The target was the AMP-binding enzyme C-terminal domain-containing protein from Acinetobacter Taxon 24D.

Target sequence: MYPNEIEAILAEHPDVIEAAVIGIPDEHTEESLKAFITSSNPNLSSDHMIKHCKENLTAYKVPKFIEILNGLPKSTVGKILQTELRQRE

Starting minibinder: SLPRYRFILSYTDEDGRRVTVDIERPAANVIPLRHGDLVVYKIYDENGRLEYVVQFFRDEDGEYRPLRIYRWPGVRLFDPDARAERLDADDDQ

The structures here were all computed rather than measured, so every effect on binding should be read as a prediction.

The first trial was L33→G, at a position in the binder's third strand where the leucine rested against I17, a strand residue of the target. Predicted binding was far weaker, and the starting design remained the baseline. The variant could not be placed on the target with any confidence. Glycine removes the hydrophobic side chain and also makes a strand more flexible, so the swap may have cost both the cover over I17 and some local order.

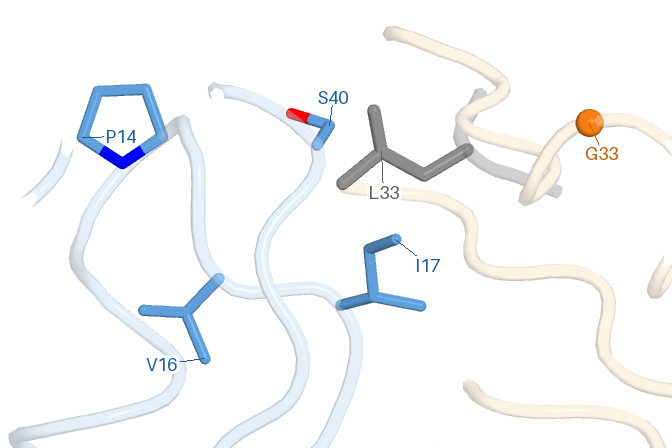
L33→G, overlaid on the earlier design's pose near target P14, V16, I17 and S40, with the old side chain in gray, the new one in orange and target residues in blue. In every panel, a dashed line is a polar contact in that particular model; some don't hold up in repeat predictions, and the text doesn't count them.

The second trial, Y64→F, took the hydroxyl off a tyrosine in the binder's sixth strand that had no consistent contact with the target. It was predicted to be neutral and was not kept. The phenylalanine stayed clear of the target too. Elsewhere, binder R76 lost its hydrogen bond to target N4, apparently at little cost.

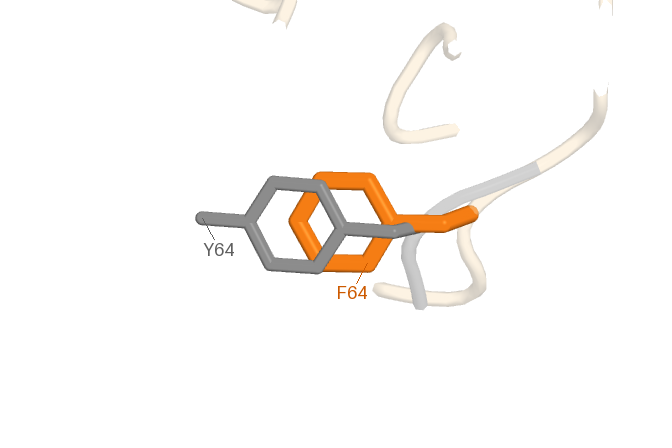
Y64→F, with no target residue near enough to be shown.

In the third trial, L33→W replaced the binder leucine lying on target I17 with a large aromatic side chain. The variant was a much poorer predicted binder and was dropped. No reliable bound arrangement emerged. With glycine and tryptophan both faring badly, the likely reading is that this position needs a hydrophobic group of about leucine's size, and that an indole is too bulky to fit.

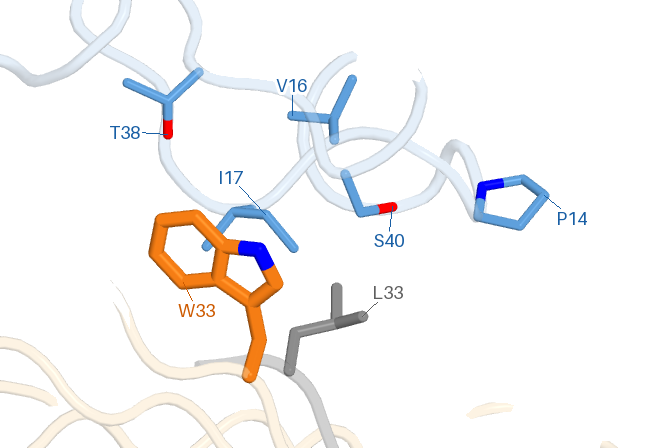
L33→W beside target P14, V16, I17, T38 and S40.

The fourth trial was R76→E. This binder loop arginine reached a target helix, where it lay along N4, hydrogen-bonded to it and formed a salt bridge with E7. The charge reversal was predicted to be strongly deleterious, leaving the baseline unchanged. The modeled complex was too uncertain for contacts to be read from it, but a carboxylate here would be expected to turn attraction to E7 into repulsion.

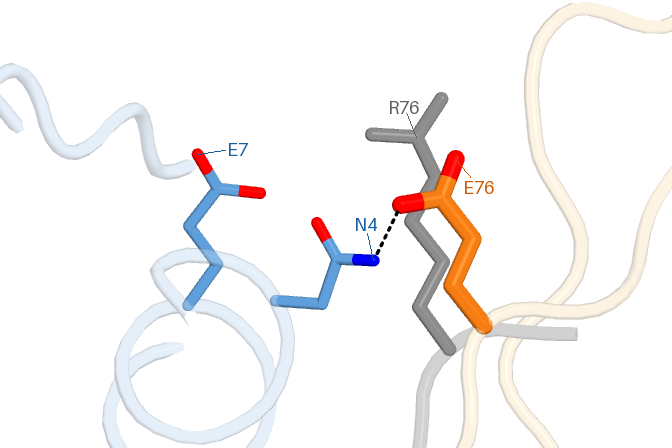
R76→E with target N4 and E7.

The fifth trial, W72→R, changed a binder loop tryptophan that leaned on E12 of the target helix. Predicted affinity was far higher, and this variant became the baseline. The arginine still lay against E12, without a salt bridge, while several contacts shifted around it. Binder Q55 gained a hydrogen bond to the backbone of target I17, binder Y70 picked up target A11, and the backbone of binder G74 hydrogen-bonded to E12. Binder R68 gave up its hydrogen bond to the backbone of target A19. A flexible, positive side chain probably suits this acidic helix better than a rigid indole, and may have let the neighboring residues settle closer.

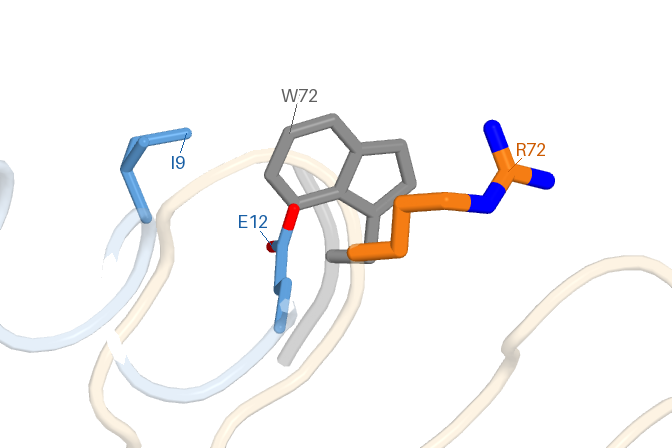
W72→R next to target I9 and E12.

The sixth trial made the swap F57→Q in the binder's fifth strand, where the phenyl ring sat against the target loop residues K74, T76, V77 and G78. The variant underperformed the baseline in silico by a wide margin and was set aside. Glutamine only grazed K74, V77 and G78, and binder H35 lost its contact with target T38. That loop seems to need a broad nonpolar face to lie against, which a slender polar side chain cannot supply.

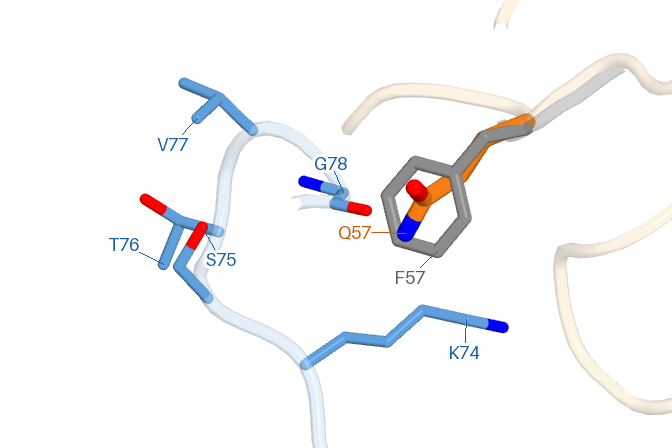
F57→Q against the target loop from K74 to G78.

The seventh trial applied R76→E to the baseline carrying R72, in which binder R76 still engaged target N4 and paired with E7. Predicted binding was again much weaker, and the arginine stayed. This time the contacts could be read: the glutamate touched N4 without hydrogen-bonding to it, and its negative charge sat close to E7. The hydrogen bonds from binder Q55 and G74 were gone, as was the contact between binder H35 and target T38. Repulsion at E7 plausibly unsettled the interface well beyond the swapped residue.

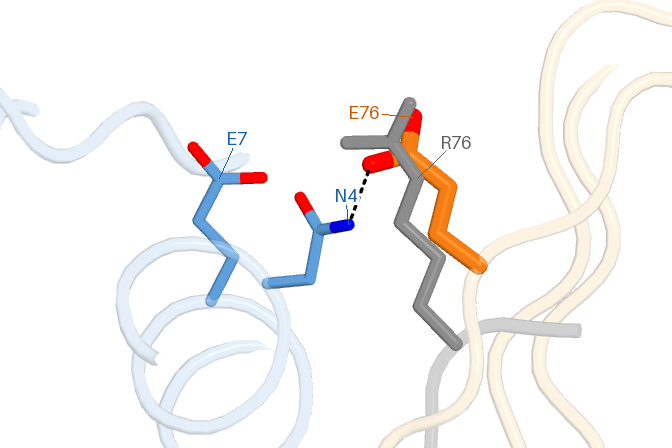
R76→E in the R72 background, with target N4 and E7.

The eighth trial was P73→R, at a binder loop proline that only brushed target E12. This was a poorer predicted binder than the baseline and was not retained. The new residue hydrogen-bonded to E12 through its backbone, something proline cannot do as a donor, but its side chain formed no salt bridge, and binder Q55 lost its bond to the target I17 backbone. The proline's rigidity may have been worth more than the added hydrogen bond and charge.

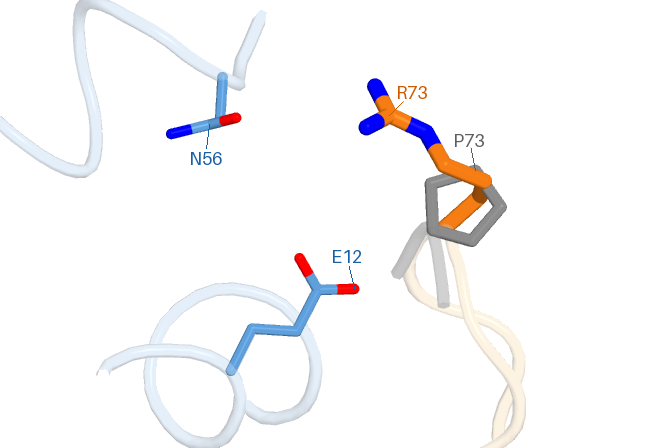
P73→R with target E12 and N56.

The ninth trial, V40→T, concerned a valine in the binder's fourth strand that pressed on target I17. The swap was predicted to be highly deleterious, so the baseline stood. There was no dependable placement of the variant on the target. Threonine has nearly the shape of valine, which points to polarity as the cause: a hydroxyl buried against an isoleucine would give up its water and probably find no partner.

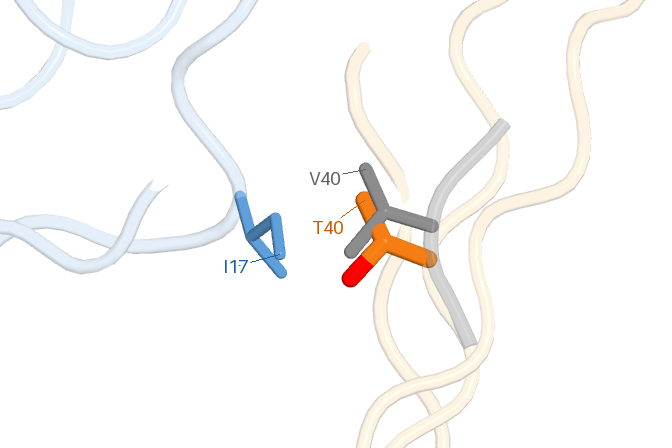
V40→T facing target I17.

The tenth trial was R76→H, at the binder arginine that bonded to target N4 and bridged to E7. Predicted affinity was lower, though the drop was smaller than with glutamate, and the swap was discarded. Histidine kept both the packing and the hydrogen bond at N4 but made no salt bridge. Binder Y70 also lost its hydrogen bond to E7, and binder H35 its contact with target T38. The order of arginine, then mostly uncharged histidine, then glutamate suggests that the charge presented to E7 is what matters most here.

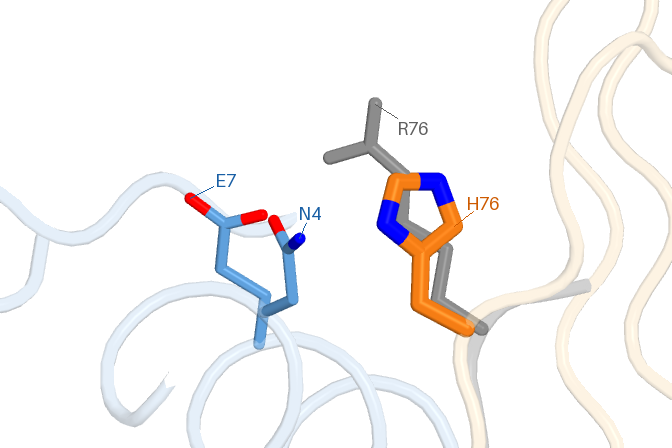
R76→H with target N4 and E7.

The eleventh trial, F78→A, trimmed a binder loop phenylalanine that made no steady contact with the target. The variant outperformed the baseline in silico and took its place, carrying R72 and A78 forward. Alanine did not engage the target either, and no contacts changed elsewhere, so they offer no explanation. An effect on the binder's own loop conformation is possible, but that is conjecture.

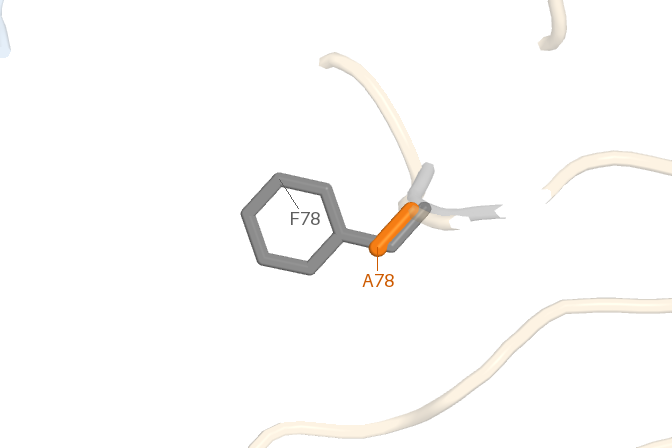
F78→A, with no target residue within drawing range.

The twelfth trial was I8→L, in the binder's first strand, where the isoleucine had no lasting contact with the target. Predicted binding was essentially unchanged, and I8 was retained. Leucine likewise stayed off the target, as might be expected of an exchange between similar hydrophobic residues outside the interface.

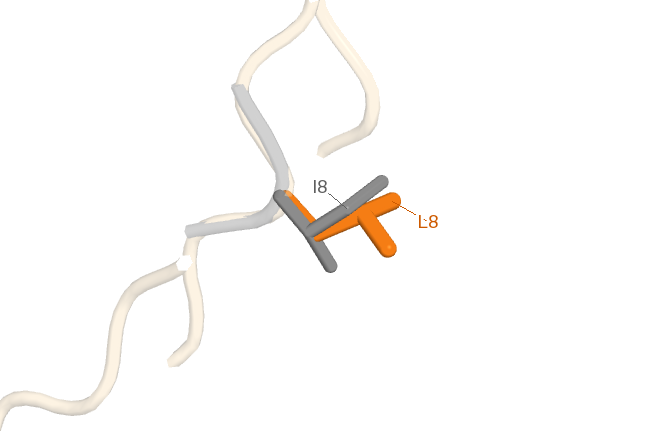
I8→L, with no target residue close enough to appear.

In the thirteenth trial, P80→V replaced a binder loop proline that had no regular partner on the target. The swap was predicted to be neutral and was not adopted. Valine found no partner either. Binder K42 came to rest against target P14, but that extra contact brought no evident benefit.

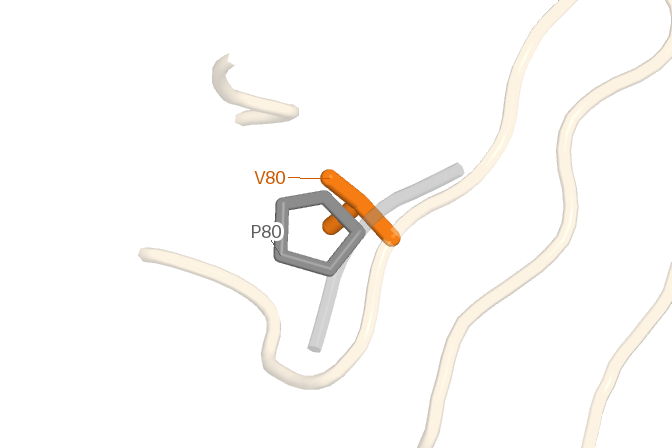
P80→V, with no target residue near enough to draw.

The fourteenth trial, R72→Q, exchanged the binder arginine lying against target E12 for an uncharged polar residue. Predicted affinity fell a long way, and R72 remained in the baseline. Glutamine still lay against E12, so the contacts alone do not account for the difference. Tryptophan and glutamine both touched E12 and both did much worse than arginine, which suggests that positive charge near the acidic helix counts even without a direct salt bridge.

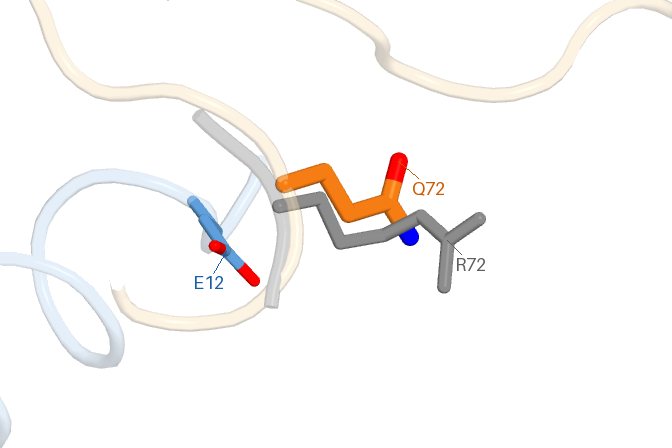
R72→Q beside target E12.

The fifteenth trial was P32→A, at a proline next to L33 in the binder's third strand, itself without a stable target contact. The variant was about as good a predicted binder as the baseline, which was kept. Alanine made no contact of its own, although binder L33 now reached target S40 and binder K42 reached target P14. These additions at the edge of the I17 patch seemed to count for little.

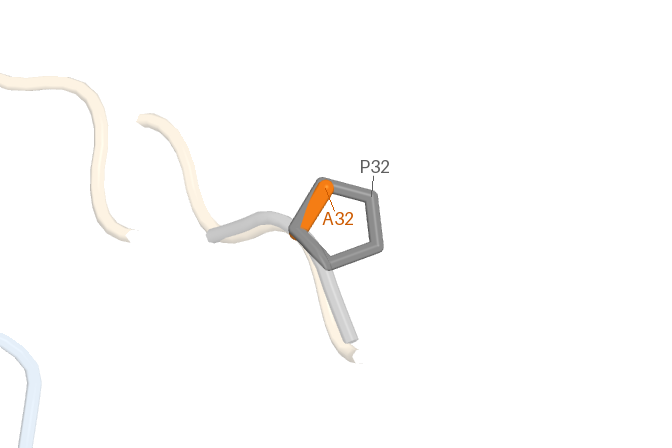
P32→A, with no target residue in range to be shown.

The sixteenth trial, E60→L, changed a binder loop glutamate that just skimmed target T76. In silico it performed on a par with the baseline and was not taken forward. Leucine had no steady contact with the target, so the glancing touch on T76 was probably dispensable.

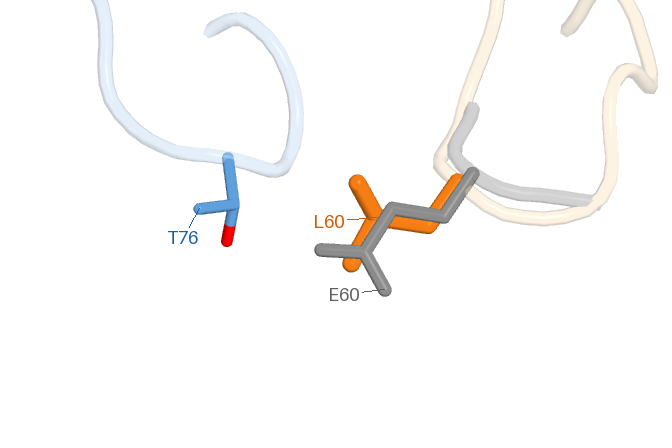
E60→L near target T76.

The seventeenth trial was V75→W, at a binder loop valine in marginal contact with A8 and E12 of the target helix. Predicted binding was far weaker, and the baseline was left as it was. Despite its size, the tryptophan only grazed A8. Binder R72 stopped lying against E12 and formed a salt bridge with it instead. The bulky ring may have distorted the loop, and the new ion pair was not enough to compensate.

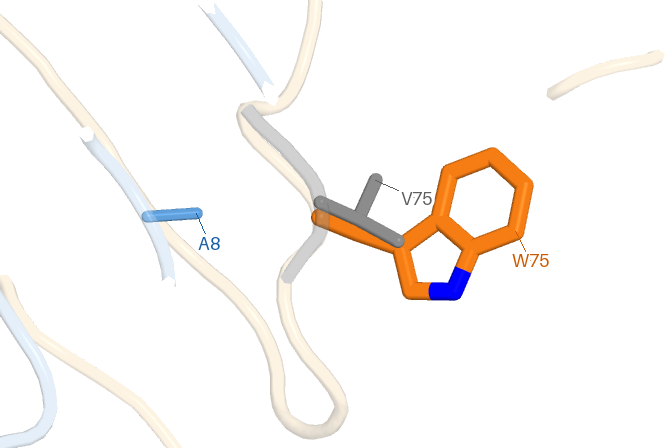
V75→W next to target A8.

The best design overall was the one from the eleventh trial, carrying W72→R + F78→A. It was a far better predicted binder than the starting design, and its interface was modeled with confidence.

Final sequence: SLPRYRFILSYTDEDGRRVTVDIERPAANVIPLRHGDLVVYKIYDENGRLEYVVQFFRDEDGEYRPLRIYRRPGVRLADPDARAERLDADDDQ

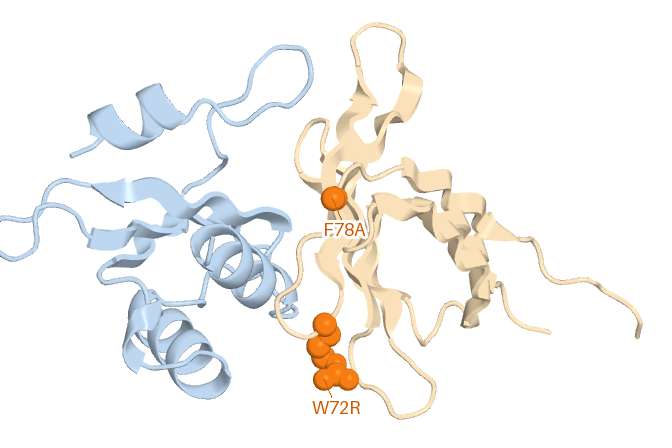
The whole final complex, with the target in pale blue, the binder in pale orange and the side chains that differ from the start as orange spheres.

For this target, the predictions favor nonpolar side chains of well-matched size in two places. Target I17 is covered by binder L33, H35, L38 and V40, where leucine was preferred at 33 and valine at 40, and the target loop at K74 and T76 to G78 is met by the aromatic face of binder F57. Around these, binder K42, Q55 and H35 hydrogen-bond to the target backbone, although no swap tested them directly.

Along the acidic target helix, the predictions favor positive charge: binder R76 at N4 and E7, and binder R72 against E12. They are supported by binder R68 and Y70 at E7, and by L50 and the G74 backbone at E12. The binder loop between the arginines did best with proline at 73 and a compact valine at 75, and alanine was preferred to phenylalanine at 78 for reasons the contacts do not reveal. The modeled outcomes argue against removing or greatly enlarging the side chain at 33, putting polar groups at 40 or 57, losing the charge at 72 or 76, and adding bulk at 75. They also caution against judging a swap by a single new hydrogen bond or salt bridge, since either could appear while predicted binding weakened.